A binder for this flavin reductase-like domain-containing protein from Actinomycetaceae faces a mixed chemical problem. The site combines aliphatic and aromatic side chains with charged residues and exposed backbone, so a small helical protein has to cover greasy surface without stranding polar groups. No experimental measurements are involved: all structures and binding effects here are computational predictions.

Target sequence: MEFTSIPTDKWEWHPSPLPSQITLVTSRGADGALDLAPKSCLAVMAFDPLTVGFACNRGHTTYQNIVRTGEFVVNVLPEGLAPLAWAIIAFQGQERIDASGLTFLESKRVAVPRIAECTAHLECEFDDAVAFESGEAFVYGRVLAADILSEAVGAGERGYRLLDPCFYLDGGWAGMGAAKRPEA

Starting binder: DEEEELEEEAQEFADNFKSSFNELKKEYGVKLENINEFAKLAFDKLEKSEDPETVRKIIRYLMI

Here is the predicted structure of the unmutated complex.
Amino acid sequence: MEFTSIPTDKWEWHPSPLPSQITLVTSRGADGALDLAPKSCLAVMAFDPLTVGFACNRGHTTYQNIVRTGEFVVNVLPEGLAPLAWAIIAFQGQERIDASGLTFLESKRVAVPRIAECTAHLECEFDDAVAFESGEAFVYGRVLAADILSEAVGAGERGYRLLDPCFYLDGGWAGMGAAKRPEA
Amino acid sequence: DEEEELEEEAQEFADNFKSSFNELKKEYGVKLENINEFAKLAFDKLEKSEDPETVRKIIRYLMI
């Protein structure tokens, strides 16, 4: 096998070897205004307690809301709704909420609503953020409550098809392939 | 500086994309059942006016 060097500054290499999960993050401003934002870099940070994080531009409303209010919801975006995520990035504030056509449900542990059309929800308490000179931060929080689409529970491989997570890749998205395990 | 330049490009992209959405919304209406086609039409228009590398950079910027 032969390898080609790729640049490491201003990461924008194509094809990218680093897909990352896309979610819709909900948060509220100090005035209670709902914010809805696609975020392209969700990762699990710790497992007990479950802790998740994502890359977030510090100039964006999502960051400001989370650090000020301490709460957010990670809504797992099904691949079938990925076009919605692309469609709404050009809107802001209430106009984005209206353009989305999404349904918001009351959460159990946080004042931030969940998105009914998403296949799983992580209700999060902000923990901290690691800021970078390039202007983003990695924002993370402890998951206080979580749920998933009930039809996915105990459904084997079909359960992953029902959850339908998708991943950011090169200005677009990719779906999850077949879930696999080592074969004996 | 480069971050400020990228922010300006992202804002211009967002304005153009929003304009494309409003144009298509006027013709077709936008609902969840047609959002896939709507997004494709809007992005096709924008990609004709920008090179693919620039489009990828702007989308990443808007999604972090």

The binder has three helices. Each mutant is built on and compared with the parent, the best design up to that point.

## Mutant 1: helices 1 and 3

A14D/E53Y is computed to be unfavorable. In the parent, binder A14 rests against target A90, and binder E53 sits near the like-charged target E12. The mutant cannot be placed reliably, but a carboxylate against a methyl group may cost more than removing that repulsion gains.

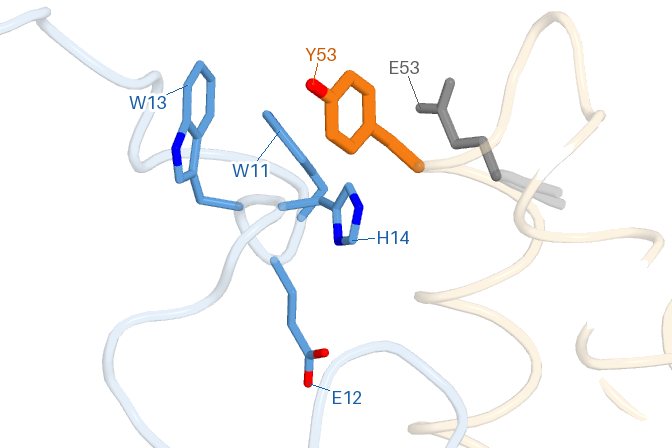
E53Y beside target W11, E12, W13 and H14, with the old side chain gray, the new one orange and target residues blue. In every panel, a dashed line is a polar contact in that particular model; only those that persist from model to model count as bonds in the text.

## Mutant 2: around the first loop

E3Q/L32Y/I35L underperforms in silico, leaving the binding mode uncertain. Binder E3 and L32 only graze the target in the parent, while I35 leans on target L84. These contacts single out no culprit.

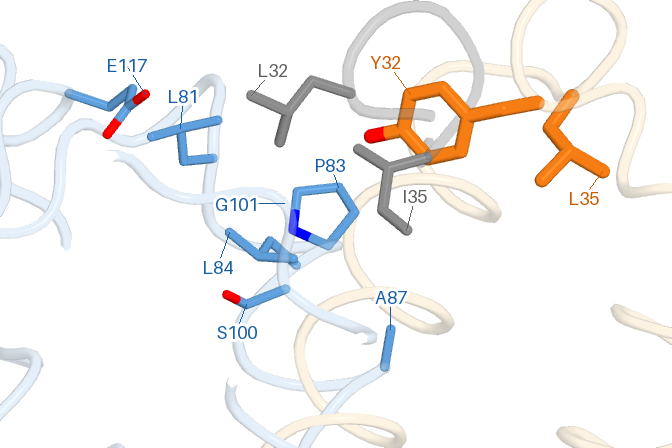
I35L and L32Y, laid onto the parent's pose, near target L84, A87, S100 and G101.

## Mutant 3: all three helices

E2K/F43L/R60Q is computed to be unfavorable, with no dependable pose. The mutations reverse a charge paired with target K10, remove a ring from target W86 and shorten a side chain lying along target Y168. Any of these could matter.

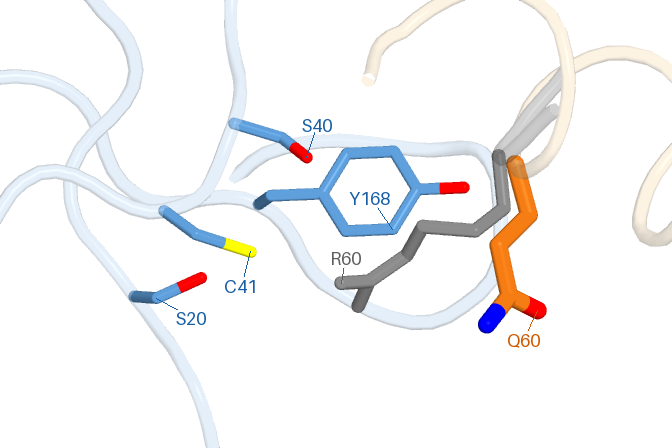
R60Q with target S20, S40, C41 and Y168.

## Mutant 4: toward the C-terminus

E53R/R60W/I64N is computed to be neutral, so the parent stays. Binder R53 turns repulsion from target E12 into a salt bridge, W60 reaches target W11 and C41, and N64 hydrogen-bonds to target S40. However, binder M63 loses its bonds to S40 and position 60 its bond to Y168, perhaps cancelling the gains.

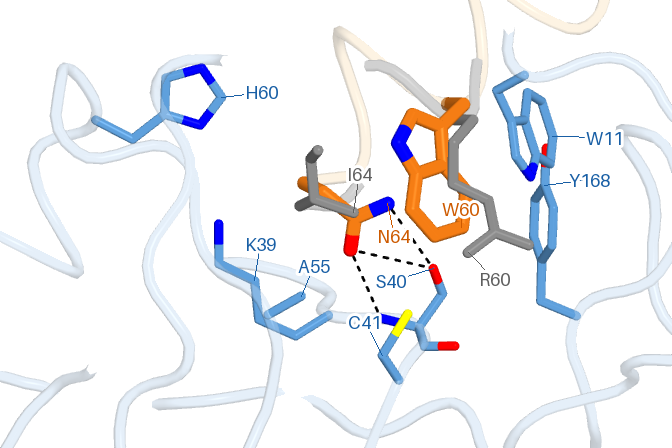
I64N and R60W near target W11, K39, S40, C41 and Y168.

## Mutant 5: two hydrophobic positions

F17D/I35V underperforms in silico, and its placement is unresolved. Binder F17 covered target A87 and A90, while I35 met target L84. Aspartate probably suits that alanine patch poorly, though the smaller valine may contribute.

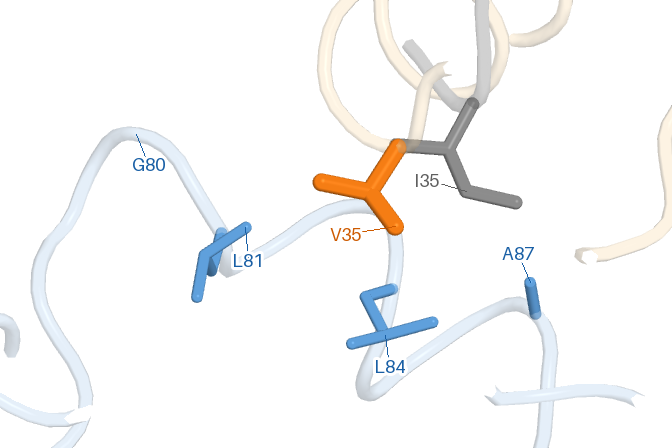
I35V, laid onto the parent's pose, near target G80, L81, L84 and A87.

## Mutant 6: three polar positions

E3L/N36L/K57R ties with the parent in silico and is set aside. Binder L3 still just brushes target S134, and L36 meets target P83 as the asparagine did. Binder R57 stays against target E12 without the salt bridge, suggesting that this pairing is dispensable.

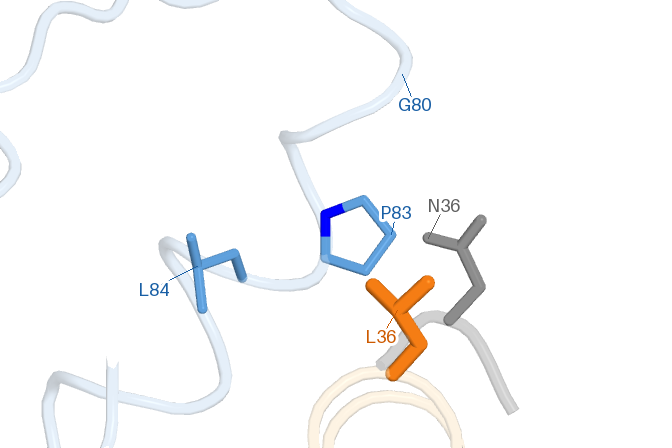
N36L beside target G80, P83 and L84.

## Mutant 7: helices 1 and 2

For F21Y/I35L, the computed effect is negligible. Binder Y21 keeps a ring against target F91, and L35 preserves the contact with target L84. Both look tolerated, but neither is kept.

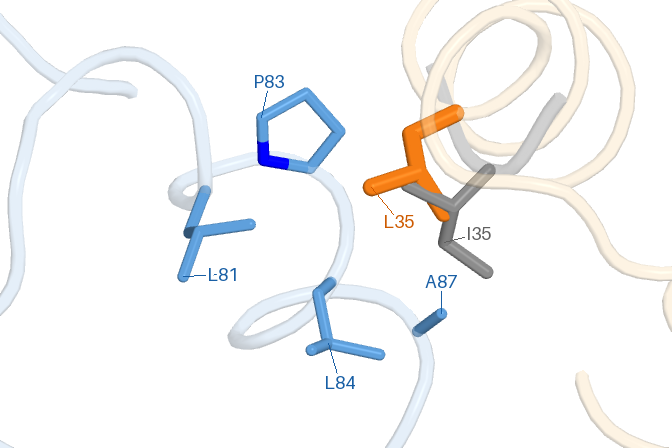
I35L with target L81, P83, L84 and A87.

## Mutant 8: redistributing charge

E2L/F17E/R60M is computed to be unfavorable and yields no trustworthy pose. Binder position 2 gives up the charge that paired with target K10, and position 60 changes beside target Y168. As in mutant 5, an acid replaces the binder's F17, hinting that target A90 prefers a nonpolar neighbor.

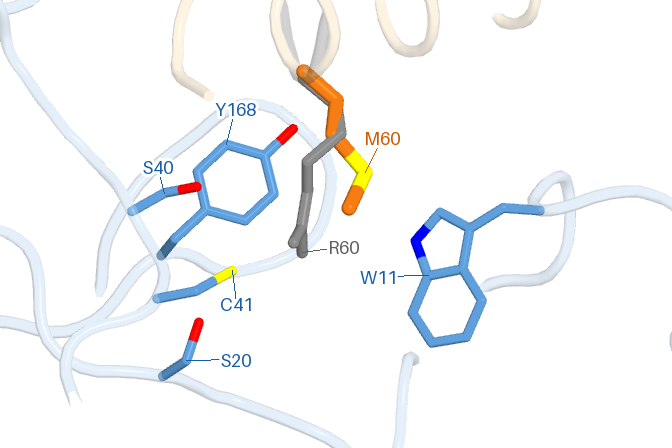
R60M near target W11, S40, C41 and Y168.

## Mutant 9: helix 3

K57R/M63F performs about like the parent in silico and is not retained. Binder F63 keeps methionine's contacts and extends to target A85 and I89, while R57 again forgoes the salt bridge to target E12. The pocket evidently has room for a ring, without a net benefit in this pairing.

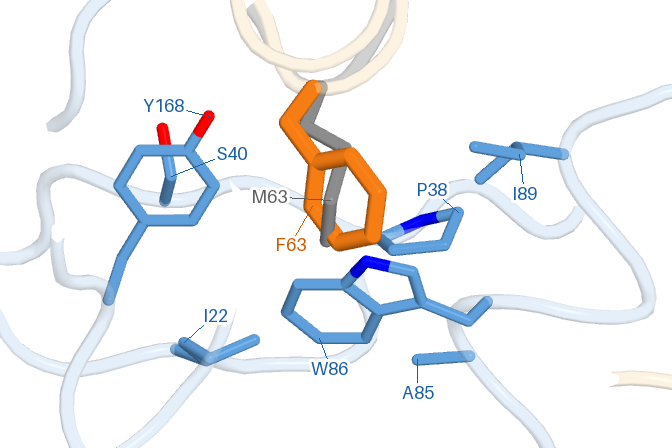
M63F among target I22, P38, S40, A85, W86, I89 and Y168.

## Mutant 10: the last few residues

L62K/I64T outperforms the parent in silico and replaces it. Binder K62 still lies against target I89 and now hydrogen-bonds to its backbone, despite the positive target R96 nearby. Lysine can do both because its charged tip sits on a long hydrocarbon stem. Binder T64 keeps backbone bonds to target K39 and N57 but drops the one to H60. The lysine's bond is a plausible source of the gain, although neither mutation is tested alone.

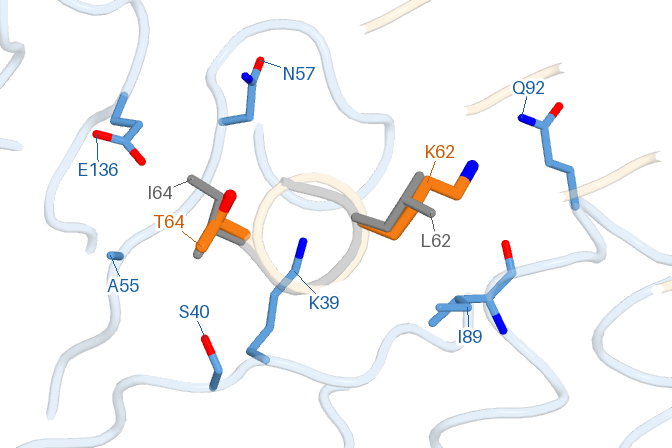
I64T and L62K near target K39, S40, N57 and I89.

## Mutant 11: aromatic exchanges

F17L/F43Y/M63F is computed to be favorable, and all three mutations carry forward. Binder L17 remains a nonpolar partner for target A90, and Y43 keeps a ring on target W86. Binder F63 adds target I22, S40 and A85 to methionine's side-chain contacts while preserving the backbone bonds to S40. Fuller packing may help, but M63F brought no net gain in mutant 9, so its companions or the new parent probably matter.

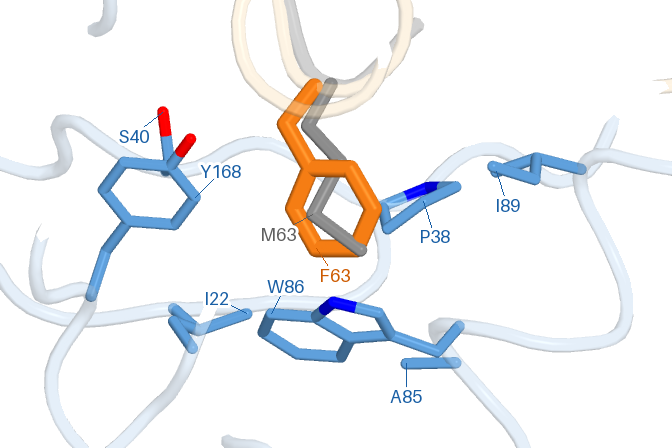
M63F surrounded by target I22, P38, S40, A85, W86, I89 and Y168.

## Mutant 12: leaving helix 1

Y28R/K31S underperforms in silico. Neither binder position contacts the target consistently, before or after. Elsewhere, binder Y43 loses target W86 while I35 gains target P83 and A87, so the effect may be an indirect shift of the helices.

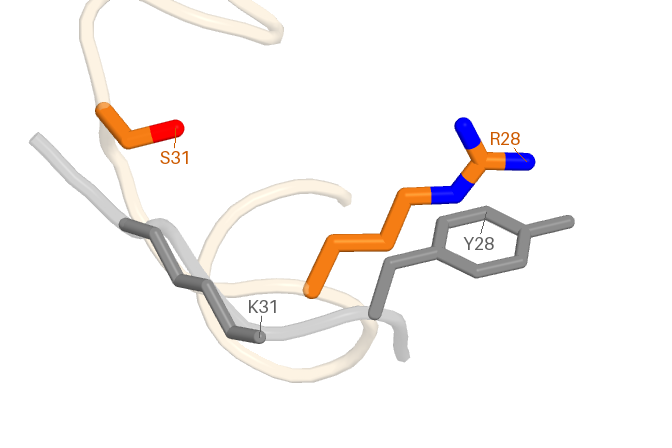
Y28R and K31S, with no target residue close enough to draw.

## Mutant 13: polar substitutions

L32R/Y43S/I59Q is computed to be strongly unfavorable, with no credible pose. In the parent, binder L32 touches target G101, and both Y43 and I59 cover target W86. Replacing both of that tryptophan's partners with polar residues likely undermines the hydrophobic interface.

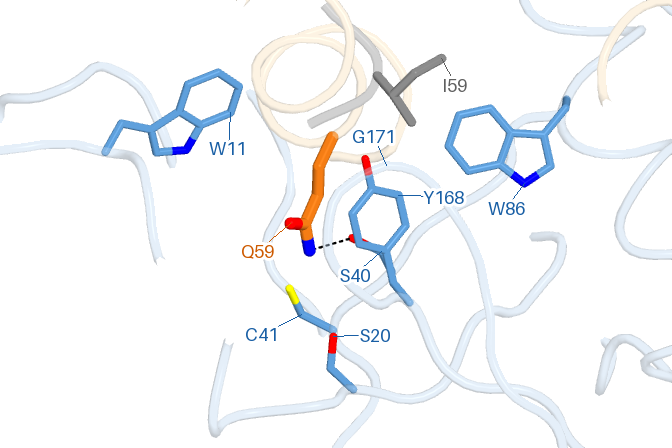
I59Q near target W86, Y168 and G171.

## Mutant 14: helices 1 and 3

N16I/N22Y/I59V underperforms the parent in silico. Binder position 16 stays clear of the target, while Y22 gains a hydrogen bond to target E95. The smaller binder V59 holds target W86 and Y168 but releases G171. These modest changes do not clearly explain the decline.

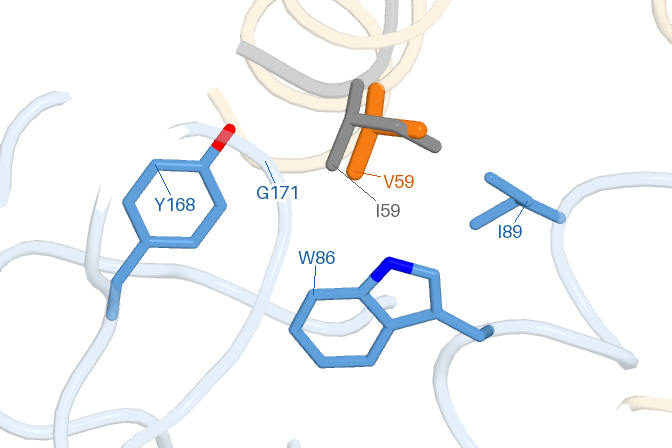
I59V beside target W86, I89, Y168 and G171.

## Mutant 15: helices 2 and 3

A39S/E50M/I59V is computed to be favorable and becomes the parent. Binder A39 only skimmed target P83, whereas S39 sits against it and hydrogen-bonds to its backbone, a job suited to a small hydroxyl. Binder M50 makes no lasting contact, V59 retains only target W86, and I35 gains target A87 and A99. Since I59V also appears in mutant 14, serine is the more appealing explanation, though an unproven one.

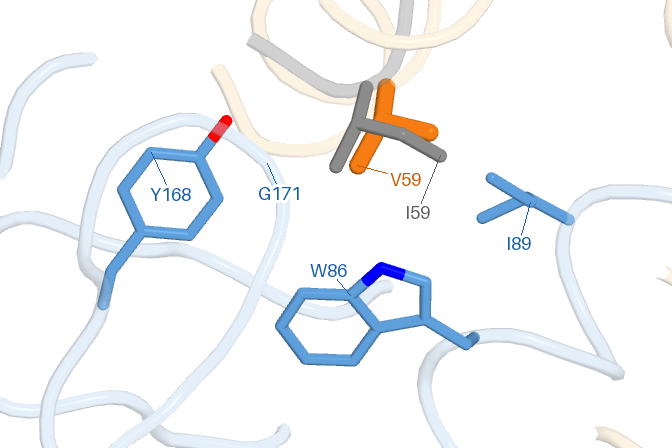
I59V with target W86, I89, Y168 and G171.

## Mutant 16: across the interface

L17S/L32K/Y61F underperforms by a wide margin in silico. Binder K32 gains a hydrogen bond to target T103 and a salt bridge to target E117, and F61 keeps the contact with target H60. Binder S17 still touches target A90 but offers little nonpolar surface. Meanwhile, binder I35 loses target A87 and A99, and binder Q11 its bond to target Q92. The new polar contacts apparently cannot compensate.

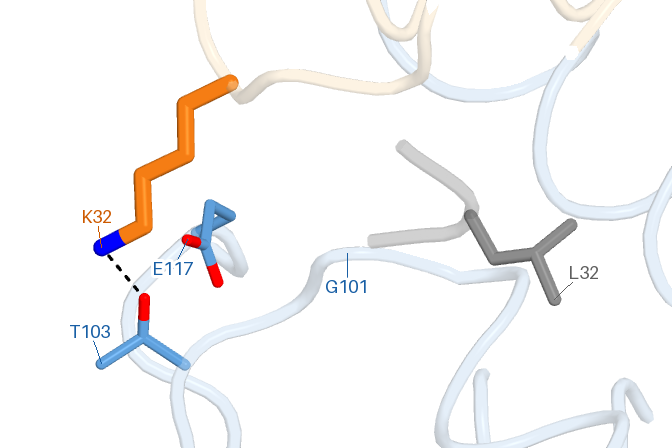
L32K, with the parent laid onto the new pose, near target G101, T103 and E117.

## Mutant 17: away from the interface

K25V/F38I/S49Q is computed to be unfavorable. None of these binder positions holds a steady target contact, yet the same I35 and Q11 contacts disappear as in mutant 16. Altered packing within the binder is a possible cause.

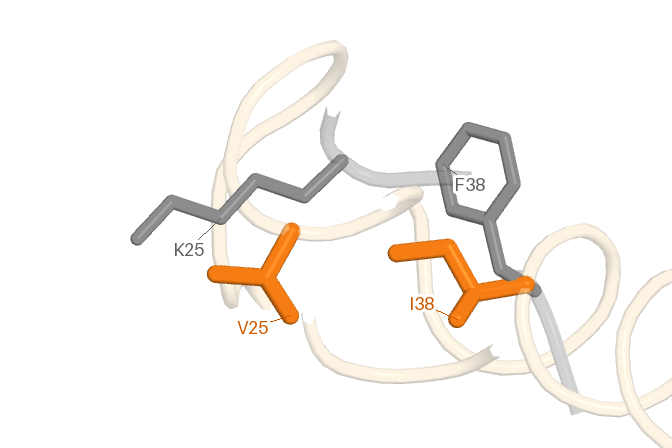
K25V and F38I, with no target residue near enough to show.

## The overall best

Mutant 15 is the best design, far outperforming the start in silico with a confidently predicted interface. It carries F17L/A39S/F43Y/E50M/I59V/L62K/M63F/I64T.

Final binder: DEEEELEEEAQEFADNLKSSFNELKKEYGVKLENINEFSKLAYDKLEKSMDPETVRKIVRYKFT

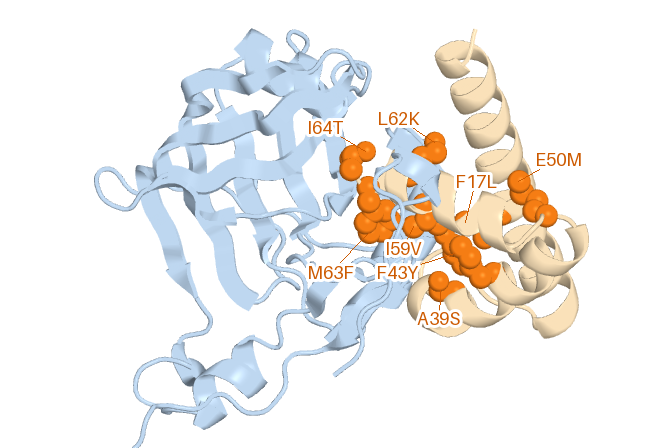
The final complex, with the target pale blue, the binder pale orange and side chains that differ from the start as orange spheres.

## What this target wants

The predictions favor a nonpolar face over the target helix running from P83 to A90. That means a small residue at binder position 14, a hydrophobe at 17, a ring at 21 beside target F91, and a branched aliphatic at 35. Target W86 is best covered by an aromatic at binder 43 and an aliphatic at 59, with phenylalanine at 63 filling the adjoining pocket.

The favored polar contacts largely involve the target's backbone. In the final model, binder N36 bonds to target G80 and L84, S39 to P83, and Y43 to W86, while the binder's last two residues use their own backbone to hold target K39, S40 and N57. Lysine suits binder 62, although its bond to target I89 is absent from the final model.

The predictions argue against acidic or small polar residues facing target A90, and against stripping W86 of its hydrophobic partners. Added salt bridges bring no evident computed gain, and even mutations away from the interface can be unfavorable. Because mutations come in groups, each of these preferences is an inference.